The target is an EthD domain-containing protein from Nocardioides.

Target sequence, whose residues are written without a prefix: MFRLTVQYDVPSDPATFDTQYFSQHVPLCASIPGLQATTFSKPRVVGPGTAPYLVAELDFEDVDSFKAAMASPEMGAVAADADTLPAGRVMFTGQLSDG

Starting antibody Fv, numbered sequentially along its heavy (H:) and light (L:) chains: VH: QVQLVQSGAEVKKPGASVKVSCKASGYNLNTFVLNWVRQATGQGLEWMGGMFVFVGIIGYAQKFQGRVTMTTNTAISTAYMELSSLRSEDTAVYYCVRDPNFKFRTRGSDNNPPWGQGTLVTVSS VL: QSVLTQPPSASGTPGQRVTISCSGSSSNIARYSVSWYQQLPGTAPKLLIYSNSRRASGVPDRFSGSKSGTSASLAIGGLQSEDEADYYCAAFDNSPGLPWVFGGGTRLTVL

Predicted complex (target, then binder):
């Protein structure tokens, strides 16, 4: 599995962010070609430091499936919608060890 | 296997309320969107509302706004739909159904998400 | 009335290919994934297709889905008598509350 991870900063209005994210943004993600699984968490910090407000993990079969998804018009629509969300974000990818 | 098991048939009078339960087994209720859909005899499917259980966000169909309440008890993996001020036109089979377009991690295969078996609610005077 | 438009009936003979259309709009089918359900008499609906074209587990290869613009299509190849059922398309709609809208259903008869 190859994973795209998206971490969202703490929004100024969490209720507004949650509504827009889950009611508008997440339904668009369902159309991403090759998407195998999506996981959401609202993490809490362990020890010192800060945690993001929300973490989304999007799993693809392999890096080639991910690259095809990134080139798709569906992912383009998701990216455009993400830019309207009222929180900053950080995105990164990685190969998962052992499926 | 993954199942949604609903409460049994109900007979109600106009003006009463009904509360239908939907128990999930084989996966975590918090990991998916749960919808309620009804079907009157010989009619099509009608969406009543849905819940993003993980965050407690609920959308109700405008037609049912003010009469429908959707809740969960995640400790027992059970969702509820309550419809108040019942009328004869509310006679239908009521289904709970997992949204097929959200892919959440669950036990086993998730490519055939279940519908509940349906709960017949009959409203008669 | 249904937000998504399907023909009320369709028919074919065993071995033929039948196509069922589903017409929507820019607020639903063009924007969100289409799913298709089969409902045999007296039973709960069963998922056939999700994410526009992906078959649910246990669904034969002769079922296929596609989407173009504001329209979607379910195709059934190699038609069999057990395919006689009602078929529904569904998608989210970009209205307040994110409603899950259905087509009115298509009754498929196998002649």
């Amino acid at each position: 599995m190859f994973r795209l991870t998206v971490q969202y900063d703490v929004p100024s209005d969490p209720a507004t962010f949650d509504t827009q994210y889950f009611s508008q943004h997440v339904p668009l993600c369902a159309s991403i070609p090759g998407l195998q699984a999506t996981t959401f968490s609202k993490p809490r910090v362990v020890g010192p430091g800060t945690a993001p407000y929300l973490v989304a993990e999007l799993d693809f079969e392999d890096v080639d499936s991910f690259k095809a998804a990134m080139a798709s018009p569906e992912m383009g629509a998701v990216a455009a919608d993400a830019d309207t969300l009222p929180a900053g974000r950080v995105m990164f990818t990685g190969q998962l060890s052992d499926g | 296997q993954v199942q949604l098991v609903q409460s049994g048939a109900e007979v109600k009078k106009p003006g009463a309320s009904v509360k239908v339960s939907c128990k999930a087994s084989g996966y975590n209720l918090n990991t998916f969107v749960l919808n309620w859909v009804r079907q009157a005899t010989g009619q099509g499917l009608e969406w009543m509302g849905g819940m993003f259980v993980f965050v407690g966000i609920i959308g109700y169909a405008q037609k049912f706004q003010g009469r429908v309440t959707m809740t969960t008890n995640t400790a027992i993996s059970t969702a509820y739909m309550e419809l108040s001020s019942l009328r004869s036109e509310d006679t239908a089979v009521y289904y709970c159904v997992r949204d097929p377009n959200f892919k959440f991690r669950t036990r086993g295969s998730d490519n055939n998400p279940p519908w509940g078996q349906g709960t017949l609610v009959t409203v008669s005077s | 009335q249904s937000v998504l438009t399907q023909p009320p009936s369709a028919s074919g003979t065993p071995g033929q290919r039948v196509t069922i259309s589903c017409s929507g709009s820019s607020s639903n089918i063009a924007r969100y994934s289409v799913s298709w359900y089969q409902q045999l008499p007296g039973t709960a609906p069963k998922l056939l297709i999700y994410s526009n074209s992906r078959r649910a587990s246990g669904v034969p290869d002769r079922f296929s889905g596609s989407k173009s613009g504001t329209s979607a299509s379910l195709a059934i190849g190699g038609l069999q008598s057990e395919d006689e059922a009602d078929y529904y398309c569904a998608a989210f709609d970009n209205s307040p509350g994110l409603p899950w809208v259905f087509g009115g259903g298509t009754r498929l008869t196998v002649l």

All structures and outcomes are computed rather than measured, and each change in binding reflects how a structure prediction model rates that variant's interface.

## Round 1

With H:F52I in CDR-H2 and H:N101W and H:R105W in CDR-H3, the modelled interface deteriorates relative to the starting design. The edits remove an aromatic ring from one loop and add two large ones to the other. Neither design is placed reliably on the target, so contacts cannot explain the result. The starting design remains the reference.

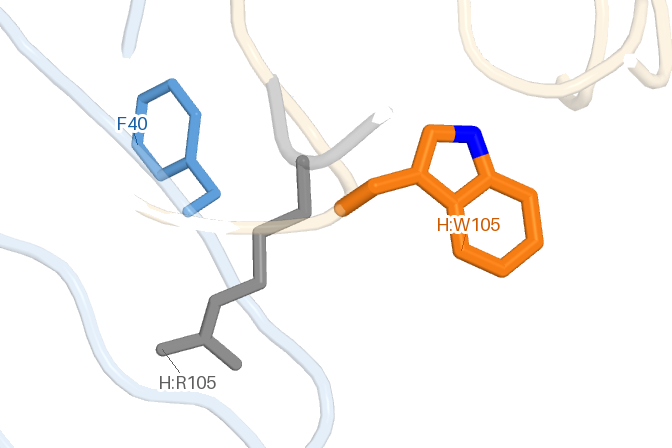
H:R105W near target F40, with the old binder overlaid on the new pose; the old side chain is gray, the new one orange and target residues blue. In every panel, a dashed line is a polar contact in that particular model; the text goes by what most predictions agree on, which may be fewer bonds.

## Round 2

H:V55K and H:I57M in CDR-H2 are combined with L:R54Q in CDR-L2 and L:L98Y in CDR-L3, and the modelled interface deteriorates. The heavy chain gains a positive charge and the light chain loses one, but the binding geometry is uncertain both before and after. None of the edits is kept.

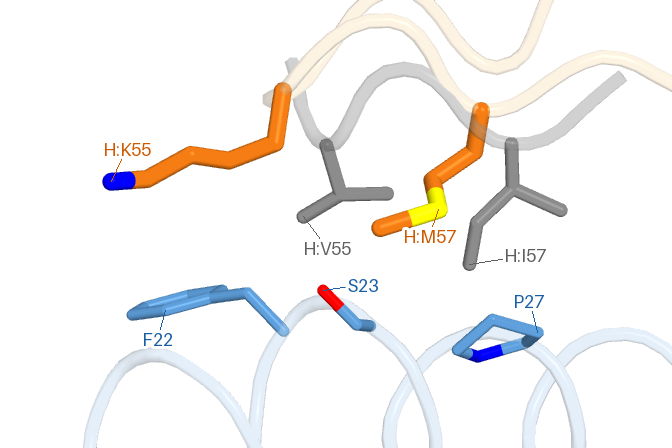
H:I57M and H:V55K with target F22, S23 and P27, the old binder overlaid on the new pose.

## Round 3

After the single CDR-H3 edit H:T106F, the modelled interface deteriorates. An aromatic ring replaces a small hydroxyl-bearing side chain, but without a dependable pose there is no structural explanation. The reference is unchanged.

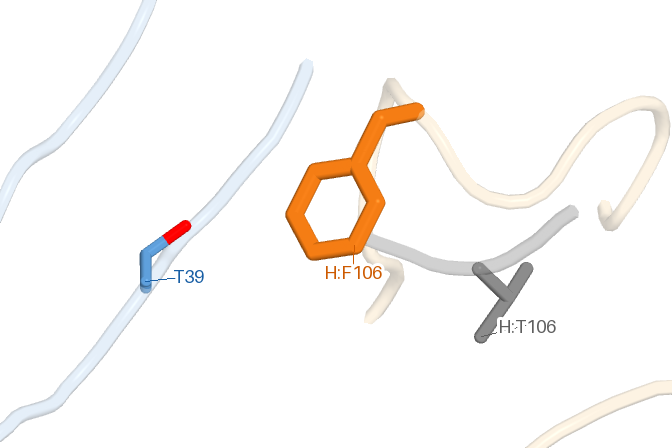
H:T106F beside target T39, with the old binder superimposed on the new pose.

## Round 4

H:K103P and H:F104L in CDR-H3 accompany L:N94T in CDR-L3, and the modelled interface improves. A credible pose now emerges. H:L104 rests against target L35, and its backbone hydrogen-bonds to target T38, including a main-chain pairing of the kind an exposed strand edge offers. H:P103 only grazes target T38 and F40, while L:T94 makes no consistent contact.

Leucine plausibly suits the hydrophobic spot beside this strand, although the edits are not tested separately. All three are carried into the new reference.

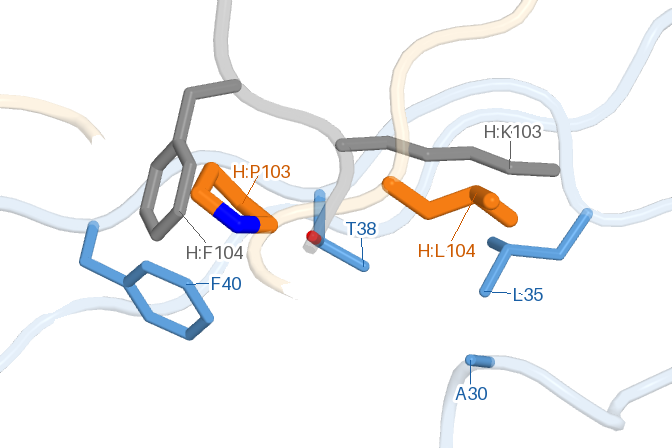
H:F104L and H:K103P with target A30, L35, T38 and F40, the old binder overlaid on the new pose.

## Round 5

With H:F52L, H:F102Y, H:T106F and the CDR-L1 edit L:S33A, the modelled interface improves. In CDR-H3, H:Y102 keeps the ring's packing against target F22, V26 and P27 and adds a hydrogen bond to the F22 backbone, as its new hydroxyl permits. H:L52 lies against target F22, as the phenylalanine did.

The other edits give up polar contacts. L:A33 trades the serine's hydrogen bonds with target S31 for packing on A30. H:F106 loses the threonine's hydrogen bonds and packing with target Q36 and finds no steady partner.

Elsewhere, H:P103 gains contact with target V26, H:R105 pairs its backbone with that of T38, and L:Y32 hydrogen-bonds to the Q24 backbone. Packing is lost between H:F54 and target K42 and between H:L104 and target L35. A better fit to the target's helical surface may outweigh the losses, but no single edit can be credited. All four enter the reference, including H:T106F, which was unfavorable alone in the starting design.

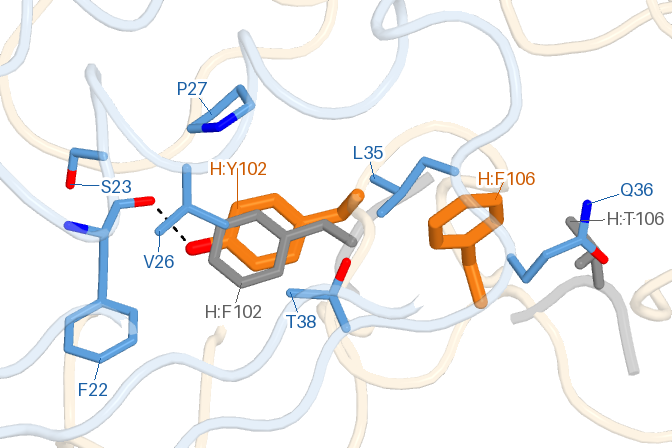
H:F102Y and H:T106F with target residues including F22, V26, P27 and Q36.

## Round 6

L:F92R in CDR-L3 leaves the modelled interface essentially unchanged. The phenylalanine packs against target S23 and P27, whereas the arginine has no lasting contact. L:L98 shifts from S23 to P27, H:I57 gains target D18, and H:P103 gains target A30. These adjustments may compensate for the missing ring. The reference keeps L:F92.

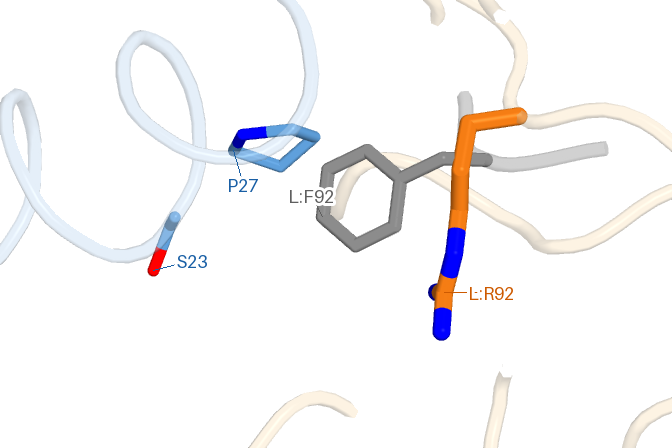
L:F92R beside target S23 and P27.

## Round 7

Tyrosines enter through H:R107Y, L:A33Y and L:N52Y, and the modelled interface deteriorates sharply. In the reference, H:R107 of CDR-H3 lightly brushes target M1, Q36 and A37, L:A33 sits against A30, and L:N52 of CDR-L2 hydrogen-bonds to S31. The variant can no longer be placed reliably. Large rings may not fit where the light chain approaches target A30 and S31, though the responsible edit is unknown. All are discarded.

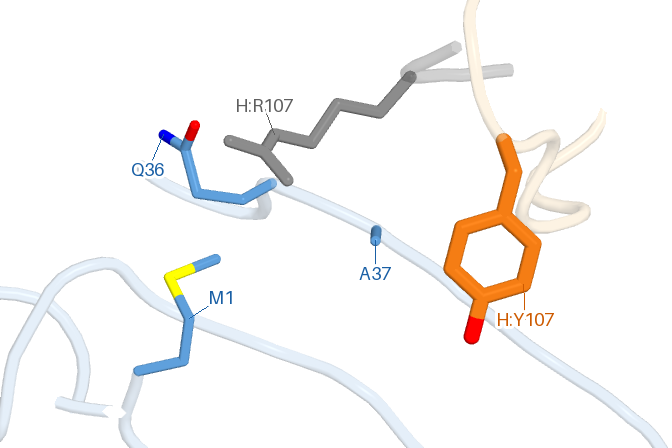
H:R107Y with target M1, Q36 and A37, the variant overlaid on the earlier design's pose.

## Round 8

When H:I57V and H:I58T in CDR-H2 join L:R31I in CDR-L1 and L:G97A in CDR-L3, the modelled interface deteriorates markedly. L:I31 preserves packing against target L28 but cannot form the arginine's salt bridge with D81.

The remaining changes look modest. H:V57 packs against target T19, where isoleucine only skimmed the helix, and H:58 has no steady contact with either side chain. L:A97 grazes target T19 as well as S23. The lost charge pair is the clearest candidate cause, but may not account for the whole decline. The reference stands.

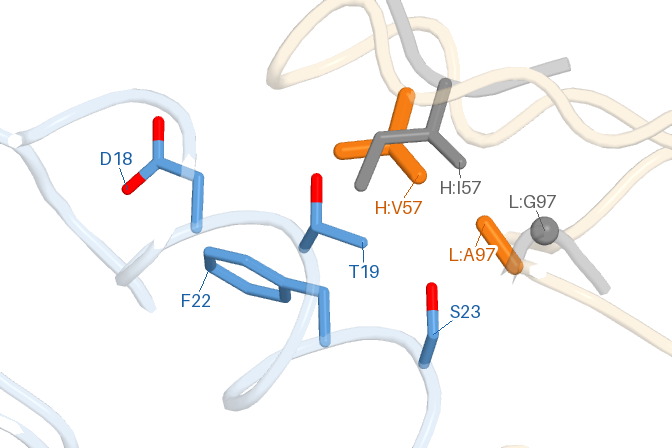
H:I57V and L:G97A with target D18, T19, F22 and S23.

## Round 9

With L:R31I alone, the modelled interface deteriorates. The salt bridge to target D81 disappears, and contact with L28 becomes marginal. Arginine probably suits this site because its long aliphatic stem can lie on the leucine while its charged tip reaches the aspartate. The decline is smaller than in round 8, suggesting that the accompanying edits there added a cost. L:R31 is retained.

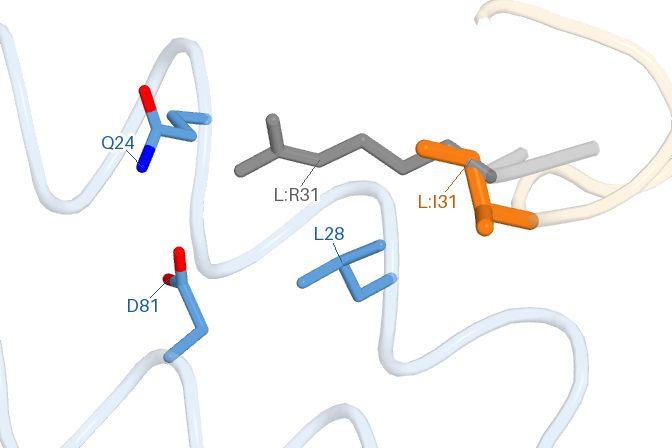
L:R31I with target Q24, L28 and D81.

## Round 10

The edits are H:I57R, H:R107S, L:Y32V and L:L98Y, and the modelled interface deteriorates greatly. No trustworthy pose remains. In the reference, L:Y32 of CDR-L1 covers target P27 and L28 and hydrogen-bonds to the Q24 backbone. L:L98 packs against target S23, while H:I57 and H:R107 make only glancing contacts.

Valine has neither tyrosine's reach nor its hydroxyl, which makes L:Y32V a plausible but unproven contributor. None of the edits is carried forward.

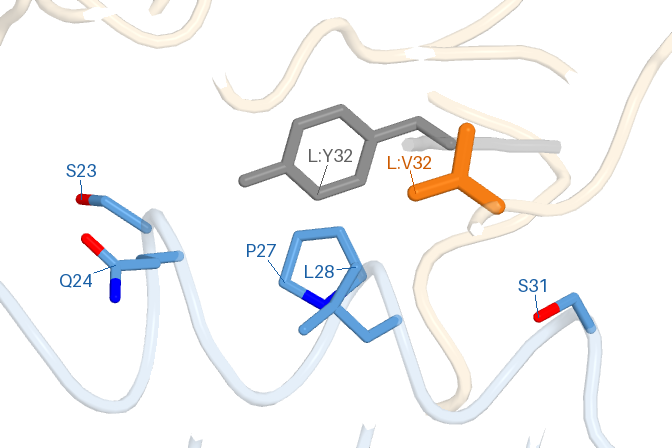
L:Y32V with target S23, Q24, P27, L28 and S31.

## Round 11

Combining H:I57V with the CDR-H3 edits H:N101D, H:P103S and H:S109D makes the modelled interface deteriorate steeply. H:D101 packs against target A30, which the asparagine only brushed. H:S103 exchanges proline's packing on target V26 and C29 for a backbone hydrogen bond to T38. H:V57 stays peripheral, and H:109 has no steady contact before or after.

Although H:L104 gains target F22, the light chain loses the packing of L:A33 on A30 and the hydrogen bonds from L:S51 and L:R54 to the backbones of A30 and L35, respectively. A carboxylate is costly to bury against a nonpolar residue and might disturb these neighbors, but its effect is not isolated. The reference is kept.

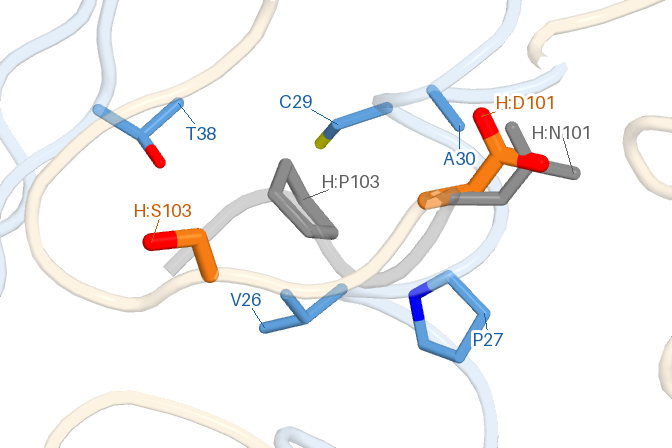
H:P103S and H:N101D with target V26, P27, C29, A30 and T38.

## Round 12

With H:P103A alone, the modelled interface improves. Alanine gives up proline's packing against target V26 and C29 and only grazes T38. H:L104 regains target L35, while H:R105 loses its backbone pairing with T38.

These contacts do not clearly explain the gain. One possibility is that a small, nonpolar residue without proline's ring constraint lets the adjacent leucine settle better in this version of the loop. The variant becomes the reference.

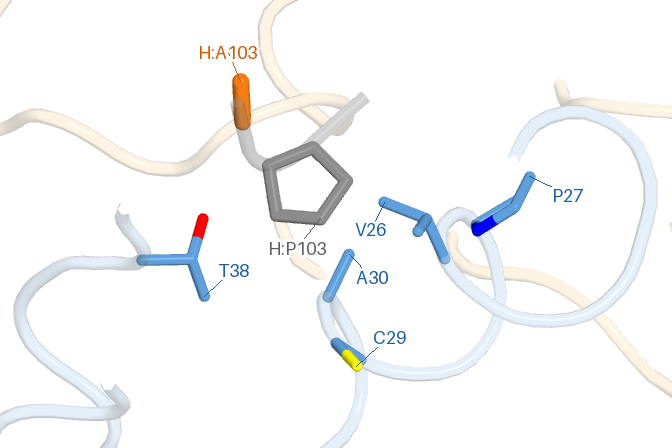
H:P103A with target V26, P27, C29, A30 and T38.

## Round 13

Under H:F54Y, H:N101L, H:L104W and L:R31T, the modelled interface deteriorates severely. The variant has no reliable placement, and every edited residue is a contact in the reference. H:F54 of CDR-H2 packs against target F22, F40 and S41, and H:N101 against A30. H:L104 lies on target A30 and L35 with its backbone bonded to T38, while L:R31 meets Q24, L28 and D81.

Threonine cannot keep the salt bridge, and tryptophan may be too bulky for the leucine's site, but their individual shares are unknown. The edits are dropped.

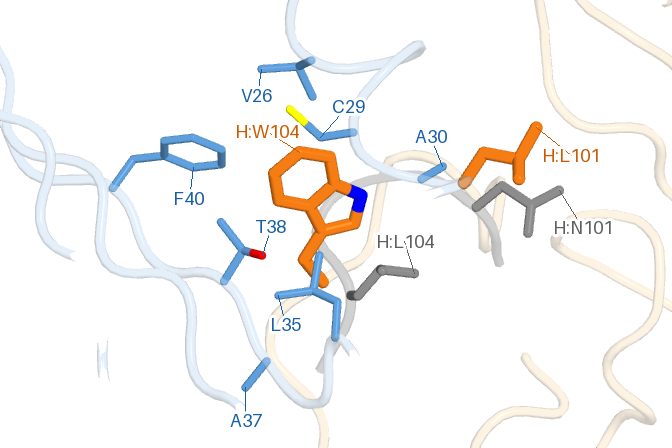
H:L104W and H:N101L with target residues including A30, L35, T38 and F40.

## Round 14

H:N101D, H:Y102P, H:L104H and L:R31I are made together, and the modelled interface deteriorates strongly. The pose again becomes uncertain. Proline removes the ring that covers target F22, V26 and P27, along with its hydroxyl. Aspartate and histidine bring charge or polarity to positions facing nonpolar target A30 and L35. These changes probably compound the cost of L:R31I, already unfavorable alone. The reference is unchanged.

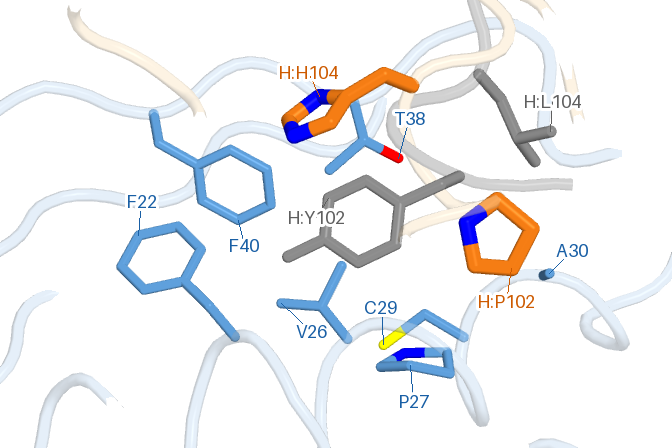
H:L104H and H:Y102P with target residues including F22, V26, P27, A30 and T38.

## Round 15

With H:L52I, H:P113G, L:R31I and L:R54K, the modelled interface deteriorates. H:I52 still packs against target F22, and H:113 in CDR-H3 has no steady contact in either form. L:I31 loses the target D81 salt bridge and Q24 packing, and scarcely reaches L28. L:K54 keeps a hydrogen bond to the backbone of target L35 but not I32, perhaps because lysine lacks arginine's broad, forked donor group.

Elsewhere, H:I57 gains target D18 and L:F92 loses S23. L:R31I could explain the decline by itself, so the cost of the other edits is unresolved. None is adopted.

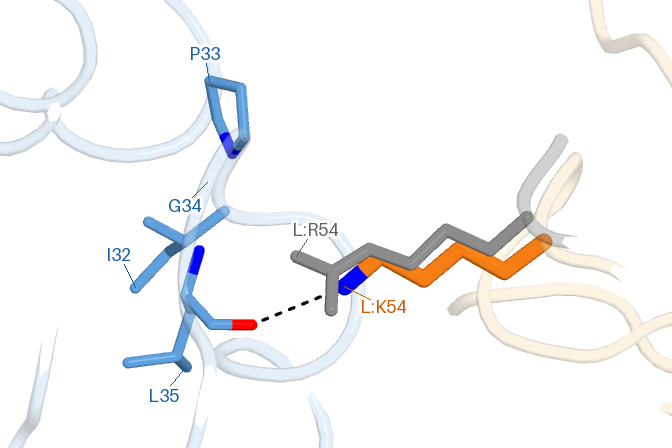
L:R54K beside target I32, P33, G34 and L35.

## What the target asks of a binder

The best design is the reference established in round 12: VH: QVQLVQSGAEVKKPGASVKVSCKASGYNLNTFVLNWVRQATGQGLEWMGGMLVFVGIIGYAQKFQGRVTMTTNTAISTAYMELSSLRSEDTAVYYCVRDPNYALRFRGSDNNPPWGQGTLVTVSS VL: QSVLTQPPSASGTPGQRVTISCSGSSSNIARYAVSWYQQLPGTAPKLLIYSNSRRASGVPDRFSGSKSGTSASLAIGGLQSEDEADYYCAAFDTSPGLPWVFGGGTRLTVL

It differs from the start by H:F52L, H:F102Y, H:K103A, H:F104L, H:T106F, L:S33A and L:N94T. Its modelled interface is greatly improved over the start and is predicted with moderate confidence.

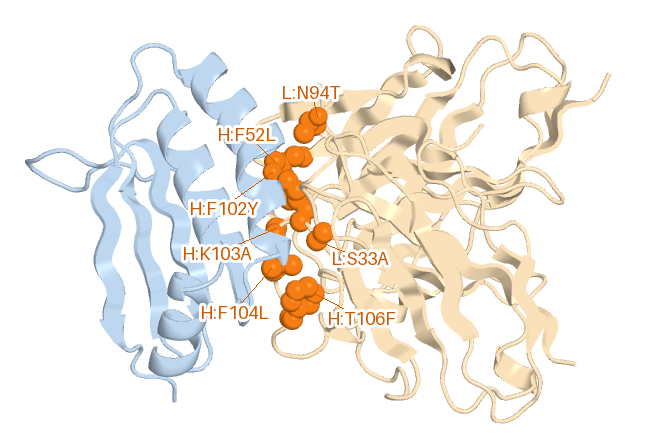
The final complex, with the target pale blue, the binder pale orange and side chains that differ from the start as orange spheres.

In the heavy chain, the predictions favor hydrophobic side chains around target F22, supplied by H:L52, H:F54 and H:V55. H:Y102 extends this cover over target V26 and P27 and hydrogen-bonds to the F22 backbone. Alanine is preferred to proline at H:103, next to a leucine at H:104 that meets target A30 and L35 while its backbone pairs with T38. H:N101 also lies against A30, and H:R107 packs on target M1 and forms a salt bridge with D59.

In the light chain, the best-supported preference is arginine at L:31, which reaches target D81. The favored design also has tyrosine at L:32 over target P27 and L28, and a small residue at L:33 against A30. Polar L:S51, L:N52 and L:R54 supply hydrogen bonds along the target stretch from A30 to L35. The ring of L:F92 appears replaceable.

The predictions argue against replacing L:R31 with a short, uncharged side chain. More tentatively, since the evidence comes from combined edits, they disfavor removing the tyrosine at H:102 or L:32, placing bulky rings at L:33, L:52 or H:104, and setting an acidic residue against target A30.